User: The target is the hydrogenase maturation protease of a Desulfurococcaceae archaeon.

Target sequence: MHRLRCYLVDVIKSQEELKRKLVEFVGSGKPAIICLGSEFGGDDSVGLYIYEKLVAEGFENVVSCEDDLITCVYEVVSGGRPSTLIIIDAVDLGLTPGIIVTSYLEEVEESTTQISTHRLSLTAVVELLKEVAKYRFETVVIGIQIGRVGPDRGISDEVLRAADIVVHGLNGLREILRRGSISNPHT

Starting binder: MKFTRKERRLLELAEELAEEAIRKYREKFEEVGGNEEARRKVIEKFVKFLEVTPEIFEKLIERFEEEQ

Here is the predicted structure of the unmutated complex.
């Protein structure tokens, strides 16, 4: 939304732009993808939709979480020790449905009080697990602005189009990271 | 036991997160009703939560002791 003129959240218009931002966030590091979502939440299910698509594309560094963020994030950081967590979530920032935003987790939470006032869960879980994990990791959010469709409806077309952009951007990131790995053929 | 302000905040945060998760699992148990497949999935997730949560508290205490 338009208070983003203060550089806290980037609005993404294409899969190529998303890929470039993700490369900036991850660098040569090791990402893990955490897809958040509610199974029957209408647009709130977009993270699970993306999870299914990424698994179908052969991603091995992706998990899905519904309401139990503690268990989910703990197992990711304790198991794989990724340098970057990429969290995919439905957001309600008052933007046009289907708009994609991305930034570091703490910057998104500062941009909207609505995300942080009633749900302590995501920021709190990451803060807690940074103390537990005994290594440094960054957390990045890819947010998809949800529409006002009721919870017993499917995912809206505009949100599905956004989800496909996210999947393609992540495929692009994966391809770049694979090429960097291939440039060292001995490993 | 005397915790620093930061340590107390982290313990309170962990407790609040665990309580929220338990509340969500209770709601899920009620939502799935008699659907055996859905019930099994919820139970599997709840068992995992019960396994992980004590580990997190233990690691927090270990962290606090290491910093003394």
């Amino acid at each position: 939304m338009h208070r983003l003129r203060c550089y806290l959240v980037d609005v993404i218009k294409s899969q190529e732009e998303l890929k470039r931002k993700l490369v900036e966030f991850v660098g040569s590091g090791k990402p893990a993808i955490i897809c958040l979502g509610s199974e029957f939440g209408g647009d709130d299910s977009v993270g699970l939709y993306i999870y299914e698509k990424l698994v179908a594309e052969g991603f091995e560094n992706v998990v899905s979480c519904e309401d139990d963020l503690i268990t989910c994030v703990y197992e990711v950081v304790s198991g794989g020790r990724p340098s970057t967590l990429i969290i995919i979530d439905a957001v309600d920032l008052g933007l046009t449905p289907g708009i994609i935003v991305t930034s570091y987790l703490e910057e998104v939470e500062e941009s909207t009080t609505q995300i942080s006032t009633h749900r302590l869960s995501l920021t709190a879980v990451v803060e807690l697990l940074k103390e537990v994990a005994k290594y440094r990791f960054e957390t990045v959010v890819i947010g998809i602005q949800i529409g006002r469709v009721g919870p017993d409806r499917g995912i809206s077309d505009e949100v599905l189009r956004a989800a496909d952009i996210v999947v393609h951007g992540l495929n692009g990131l994966r391809e770049i990271l694979r090429r960097g790995s291939i440039s060292n053929p001995h490993t | 036991m005397k915790f620093t302000r930061k340590e107390r905040r982290l313990l309170e945060l962990a407790e609040e997160l665990a309580e929220e998760a338990i509340r969500k699992y209770r709601e899920k148990f009620e939502e799935v009703g008699g659907n055996e497949e859905a019930r099994r999935k919820v139970i599997e997730k709840f068992v995992k939560f019960l396994e992980v949560t004590p580990e997190i508290f233990e690691k927090l205490i270990e962290r606090f002791e290491e910093e003394q």

Expert: All the structures and binding effects here come from computation, not measurement.

User: Binder residue Ile56, in helix 2, rests against the target's Tyr74 and Leu128. What does I56L do?

Expert: The variant ranks far worse than the start, which stays the reference, and has no reliable pose. Leucine is just as hydrophobic but branches differently, so shape probably matters here.

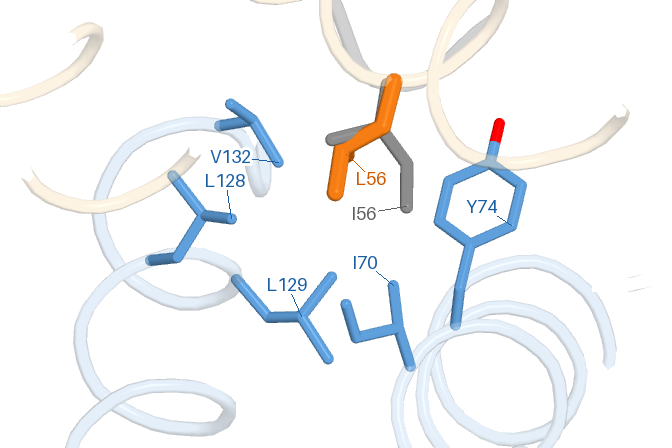
I56L near target Tyr74 and Leu128, with the old side chain gray, the new one orange and target residues blue. Here and below, any dashes link polar atoms that lie close in one sampled model; the text follows the consensus of the predictions, so the two can differ.

User: What about E16F with K48A? Glu16 has no steady target contact, while Lys48 forms a salt bridge with the target's Glu75.

Expert: The pair scores far below the reference, and its placement is uncertain. Alanine cannot keep the salt bridge, a plausible cost, though the phenylalanine may also contribute.

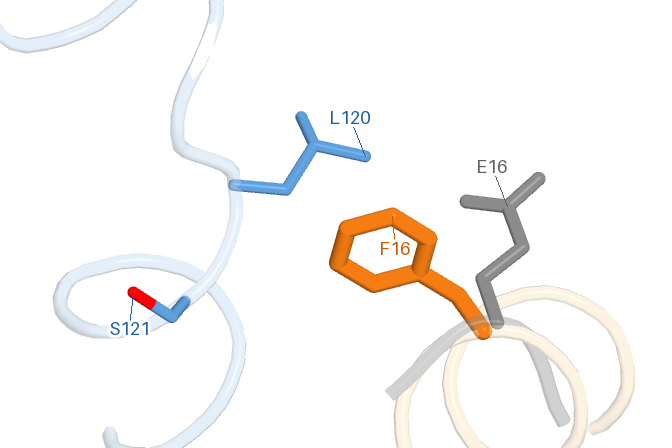
E16F laid onto the reference pose, near target Leu120 and Ser121.

User: In helix 1, Ala14 touches the target's Leu128 and Ala21 grazes its Asp68. How do A14L and A21T fare?

Expert: The modelled interaction gets stronger, making this the new reference. Leu14 keeps the Leu128 contact, and Thr21 now sits against Asp68. Larger side chains probably fill space the alanines left open, though either swap could supply the gain.

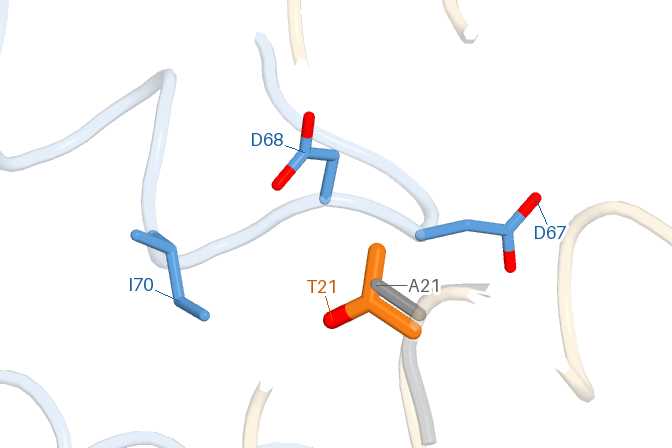
A21T beside target Asp67, Asp68 and Ile70.

User: And L10I with K48H? Leu10 lies against the target's Leu128 and Glu131, and Lys48 pairs with its Glu75.

Expert: This variant ranks worse. Ile10 touches only Glu131, His48 makes a hydrogen bond to Glu75 in place of the salt bridge, and the binder's Tyr25 loses its hydrogen bond to target Asp68. Reduced packing and a mostly uncharged histidine could both contribute.

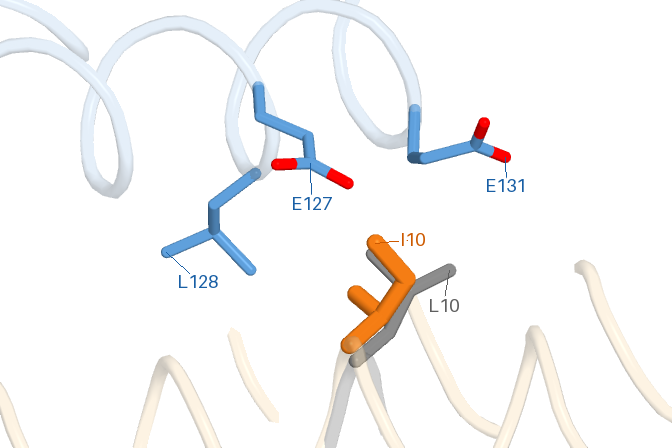
L10I beside target Glu127, Leu128 and Glu131.

User: Tyr25 leans on and hydrogen-bonds to the target's Asp68, while Ile56 meets its Tyr74, Leu128 and Leu129. What happens with Y25I and I56M?

Expert: They score far below the reference, with no dependable pose. Isoleucine lacks tyrosine's hydroxyl, and flexible methionine may fit poorly where leucine also fared badly. Their effects cannot be separated.

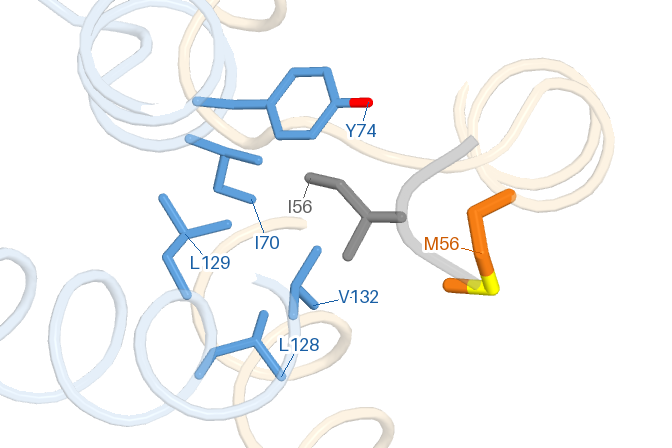
I56M laid onto the reference pose, near target Tyr74, Leu128 and Leu129.

User: How about K6F and F49Y? Lys6 has a salt bridge to the target's Glu131, and Phe49 contacts its Asp68.

Expert: The predicted interaction gets much weaker, and the pose is unresolved. Phenylalanine gives up a charge pair, while the added hydroxyl at 49 might crowd the interface. Either could be responsible.

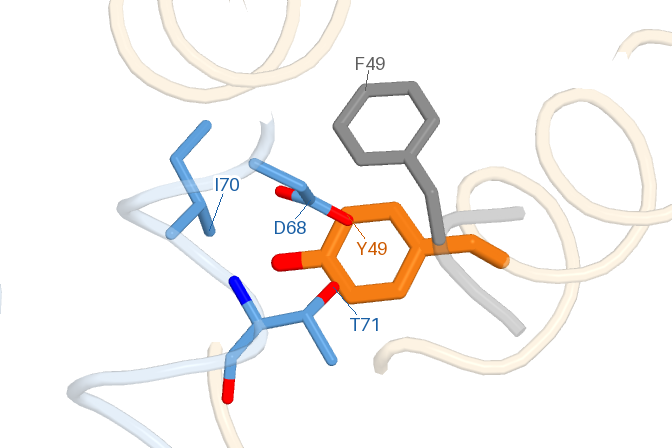
F49Y laid onto the reference pose, near target Asp68, Ile70 and Thr71.

User: Lys48 pairs with the target's Glu75, and Arg63 only brushes its Glu131 and Ala133. What do K48R and R63K do?

Expert: Together they rank better and become the reference. Arg48 keeps the salt bridge and also packs against Glu75, while Lys63 gains packing and a salt bridge with Glu131. Both positive charges seem better placed, though neither swap is tested alone.

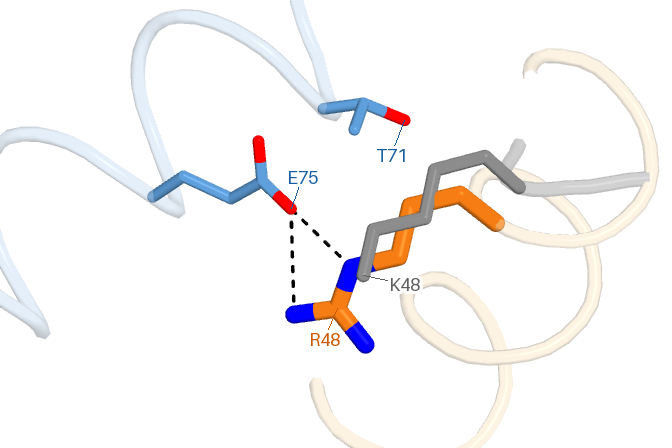
K48R beside target Thr71 and Glu75.

User: Neither Arg5 nor Glu20 touches the target consistently. What comes of R5A with E20G?

Expert: The ranking is essentially unchanged, so the reference stays. The new residues make no steady contact either, suggesting these side chains contribute little.

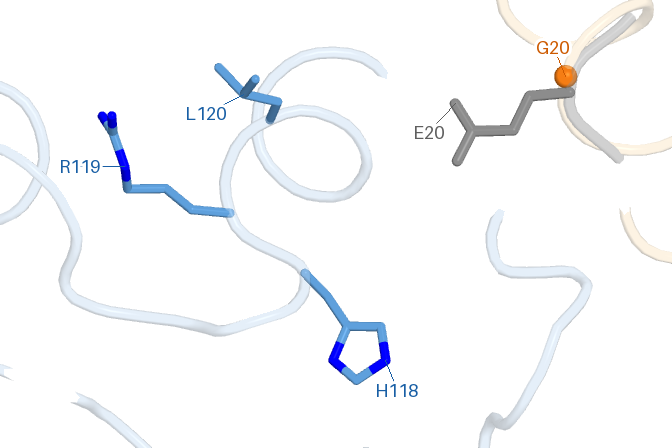
E20G near target His118, Arg119 and Leu120.

User: Leu14 and Leu60 both touch the target's Leu128, and Leu60 also meets its Val132. What about L14A with L60V?

Expert: That scores far below the reference. Ala14 still touches Leu128, but Val60 reaches only Val132. The binder's Ile56 loses target Leu129, while Leu10 gains Leu128 and Lys63 hydrogen-bonds to the Glu131 backbone. Two smaller side chains probably leave this hydrophobic patch underfilled.

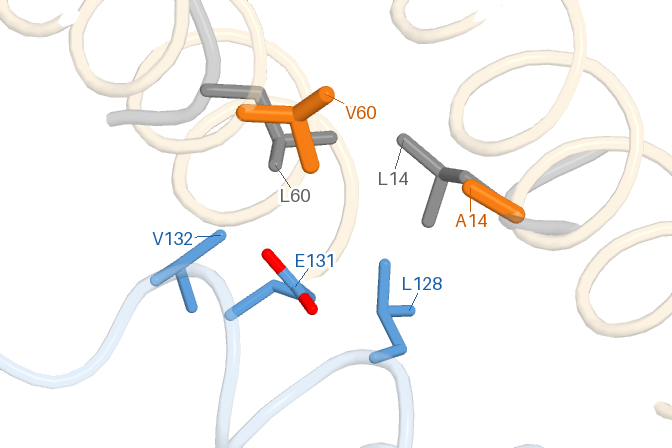
L60V and L14A around target Leu128, Glu131 and Val132.

User: What does E36G do? Glu36, in helix 2, has no stable target contact.

Expert: It ranks about level with the reference, which is kept. Gly36 makes no contact either, and the position is probably too remote to matter.

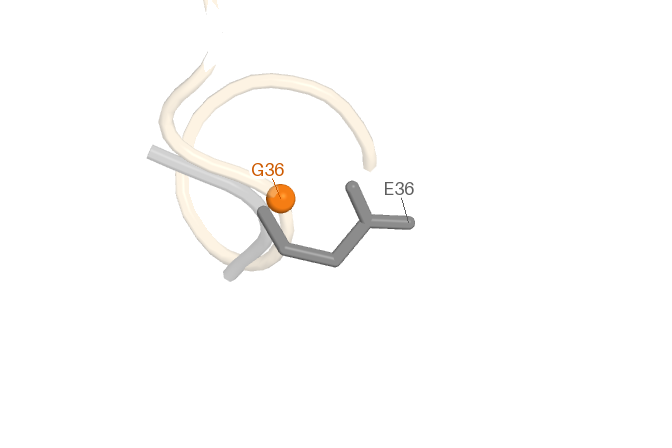
E36G, with no target residue close enough to draw.

User: Ala18, in helix 1, lightly touches the target's Ile70. How does A18P fare?

Expert: The modelled interaction gets far weaker, with no trustworthy pose. Proline cannot donate a backbone hydrogen bond, so it likely distorts a helix that carries many interface residues.

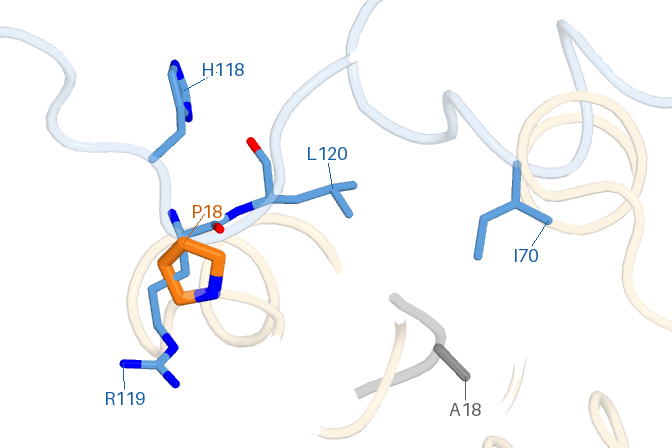
A18P laid onto the reference pose, near target Ile70 and Leu120.

User: And L60H, where the leucine sits against the target's Leu128 and Val132?

Expert: It ranks far worse, and the binder cannot be placed with confidence. This swap stands alone, so it suggests that a polar ring suits these hydrophobic neighbours poorly.

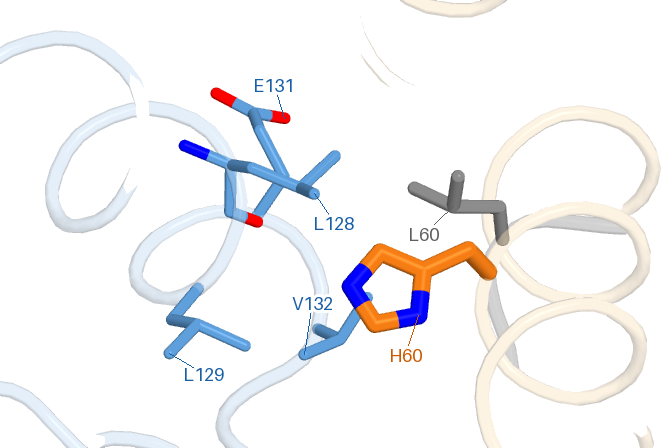
L60H laid onto the reference pose, near target Leu128 and Val132.

User: What about E20F with F49T? Glu20 lacks a steady contact, and Phe49 rests on the target's Asp68.

Expert: The variant scores far below the reference and has no settled pose. Threonine may leave a gap where the ring was. Both variants that replace Phe49 fare badly, but each carries another swap, and here added bulk at 20 could also interfere.

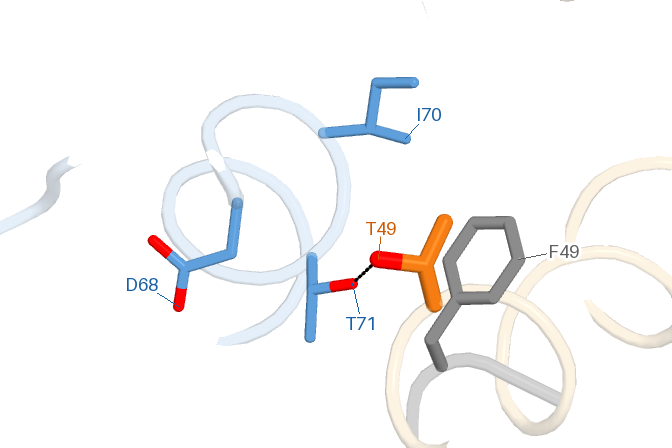
F49T near target Asp68, Ile70 and Thr71.

User: Pro54, in helix 2, makes no regular contact with the target. What happens with P54A?

Expert: The predicted interaction gets stronger, and this becomes the reference. Ala54 makes no steady contact itself. Elsewhere, binder Leu10 and Leu17 gain packing with target Leu128 and Ser121, while Glu55 loses packing with Tyr74 and Glu66 loses its salt bridge to Lys134. These shifts don't clearly explain the gain, but removing proline may let the helix settle better.

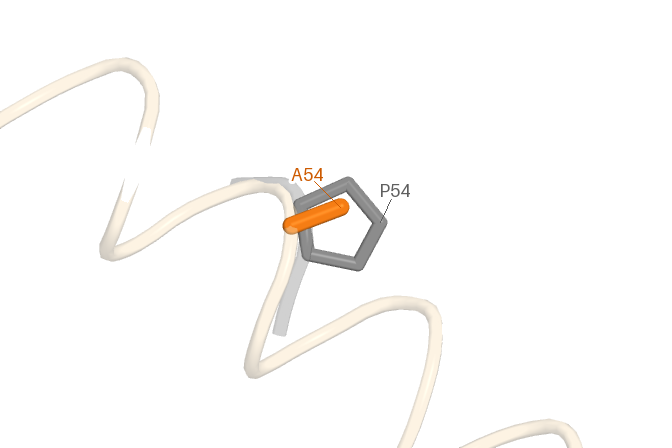
P54A, with no target residue near enough to show.

User: Lys24 touches the target's Asp67, and Leu60 its Val132. How do K24R and L60R do?

Expert: They rank far worse. Arg24 adds a salt bridge to Asp67, and Arg60 trades Val132 for a salt bridge to Glu131. Binder Lys59 loses target Tyr74, while Leu10 and Leu13 gain Glu127 and Ala124. Given the other swaps at 60, the new charge pairs probably cannot make up for leucine's packing.

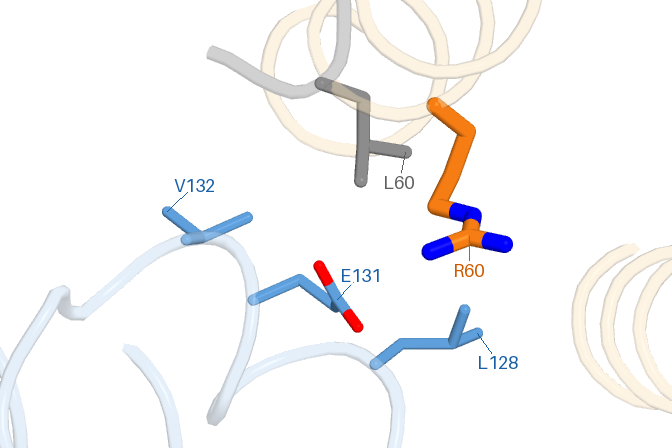
L60R beside target Leu128, Glu131 and Val132.

User: Lys6 and Arg9 form salt bridges with the target's Glu131 and Glu127, respectively. What about K6H with R9Y?

Expert: The variant scores about the same, and the reference holds. His6 hardly reaches Glu131, while Tyr9 lies against Glu127 and hydrogen-bonds to it. Binder Leu13 and Glu55 gain packing with target Ala124 and Tyr74. Both salt bridges appear dispensable, perhaps because the new contacts compensate.

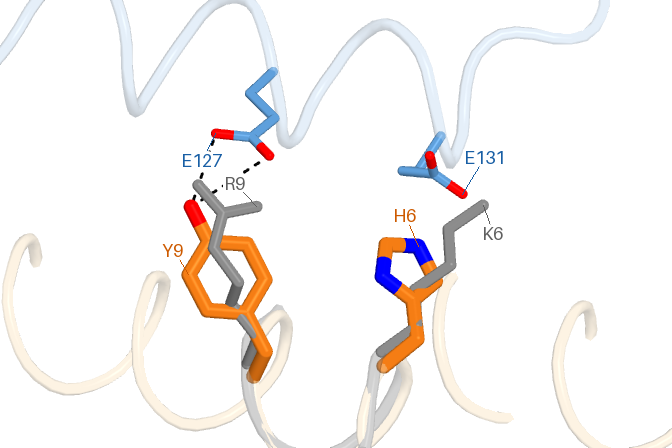
R9Y and K6H beside target Glu127 and Glu131.

User: And R39W with E55L? Arg39 has no steady contact, while Glu55 hydrogen-bonds to the target's Tyr74.

Expert: There is little change in rank, so neither swap is kept. Trp39 makes no steady contact, and Leu55 packs against Tyr74, perhaps offsetting the lost hydrogen bond. Binder Leu13, Lys28 and Glu66 also pick up contacts with target Ala124, Asp67 and Lys134, without a net gain.

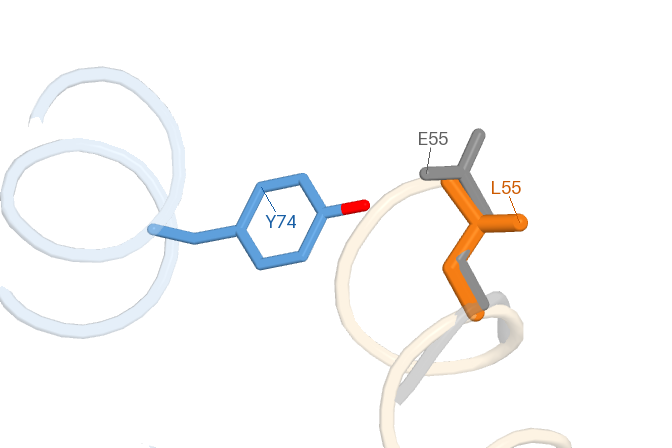
E55L beside target Tyr74.

User: Which design is best overall?

Expert: The one carrying A14L, A21T, K48R, P54A and R63K. It ranks far better than the start, and its interface is confidently predicted.

Final binder: MKFTRKERRLLELLEELAEETIRKYREKFEEVGGNEEARRKVIEKFVRFLEVTAEIFEKLIEKFEEEQ

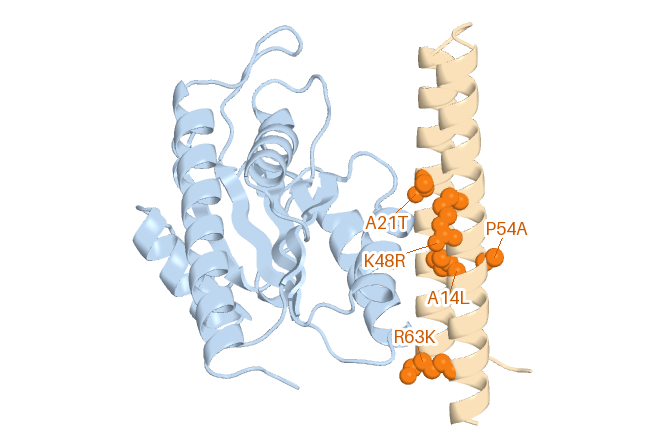
The final complex, with the target pale blue, the binder pale orange and side chains that differ from the start as orange spheres.

User: What does this target want from a binder?

Expert: The predictions favor closely fitted hydrophobic side chains on two helices. Binder Leu10 and Leu14 cover target Leu128, and Leu17 meets Ile70, Ser121, Ala124 and Val125. From helix 2, Val52 touches Thr71 and Tyr74, Ile56 meets Tyr74 and Leu129, and Leu60 covers Val132. The single swaps argue most directly for keeping isoleucine at 56 and leucine at 60.

Around the target's Asp68, the predictions favor binder Thr21, Tyr25 and Phe49. At the acidic edges they favor Arg48 near target Glu75 and Lys63 near Glu131, though all of these preferences rest on paired swaps. Binder positions 5, 6, 9, 36, 39 and 55 tolerate the changes in the level-ranking variants.

The predictions argue against proline at 18 or 54, shrinking the leucines around the hydrophobic patch, and trading that packing for a polar or charged side chain, even one that makes a new salt bridge.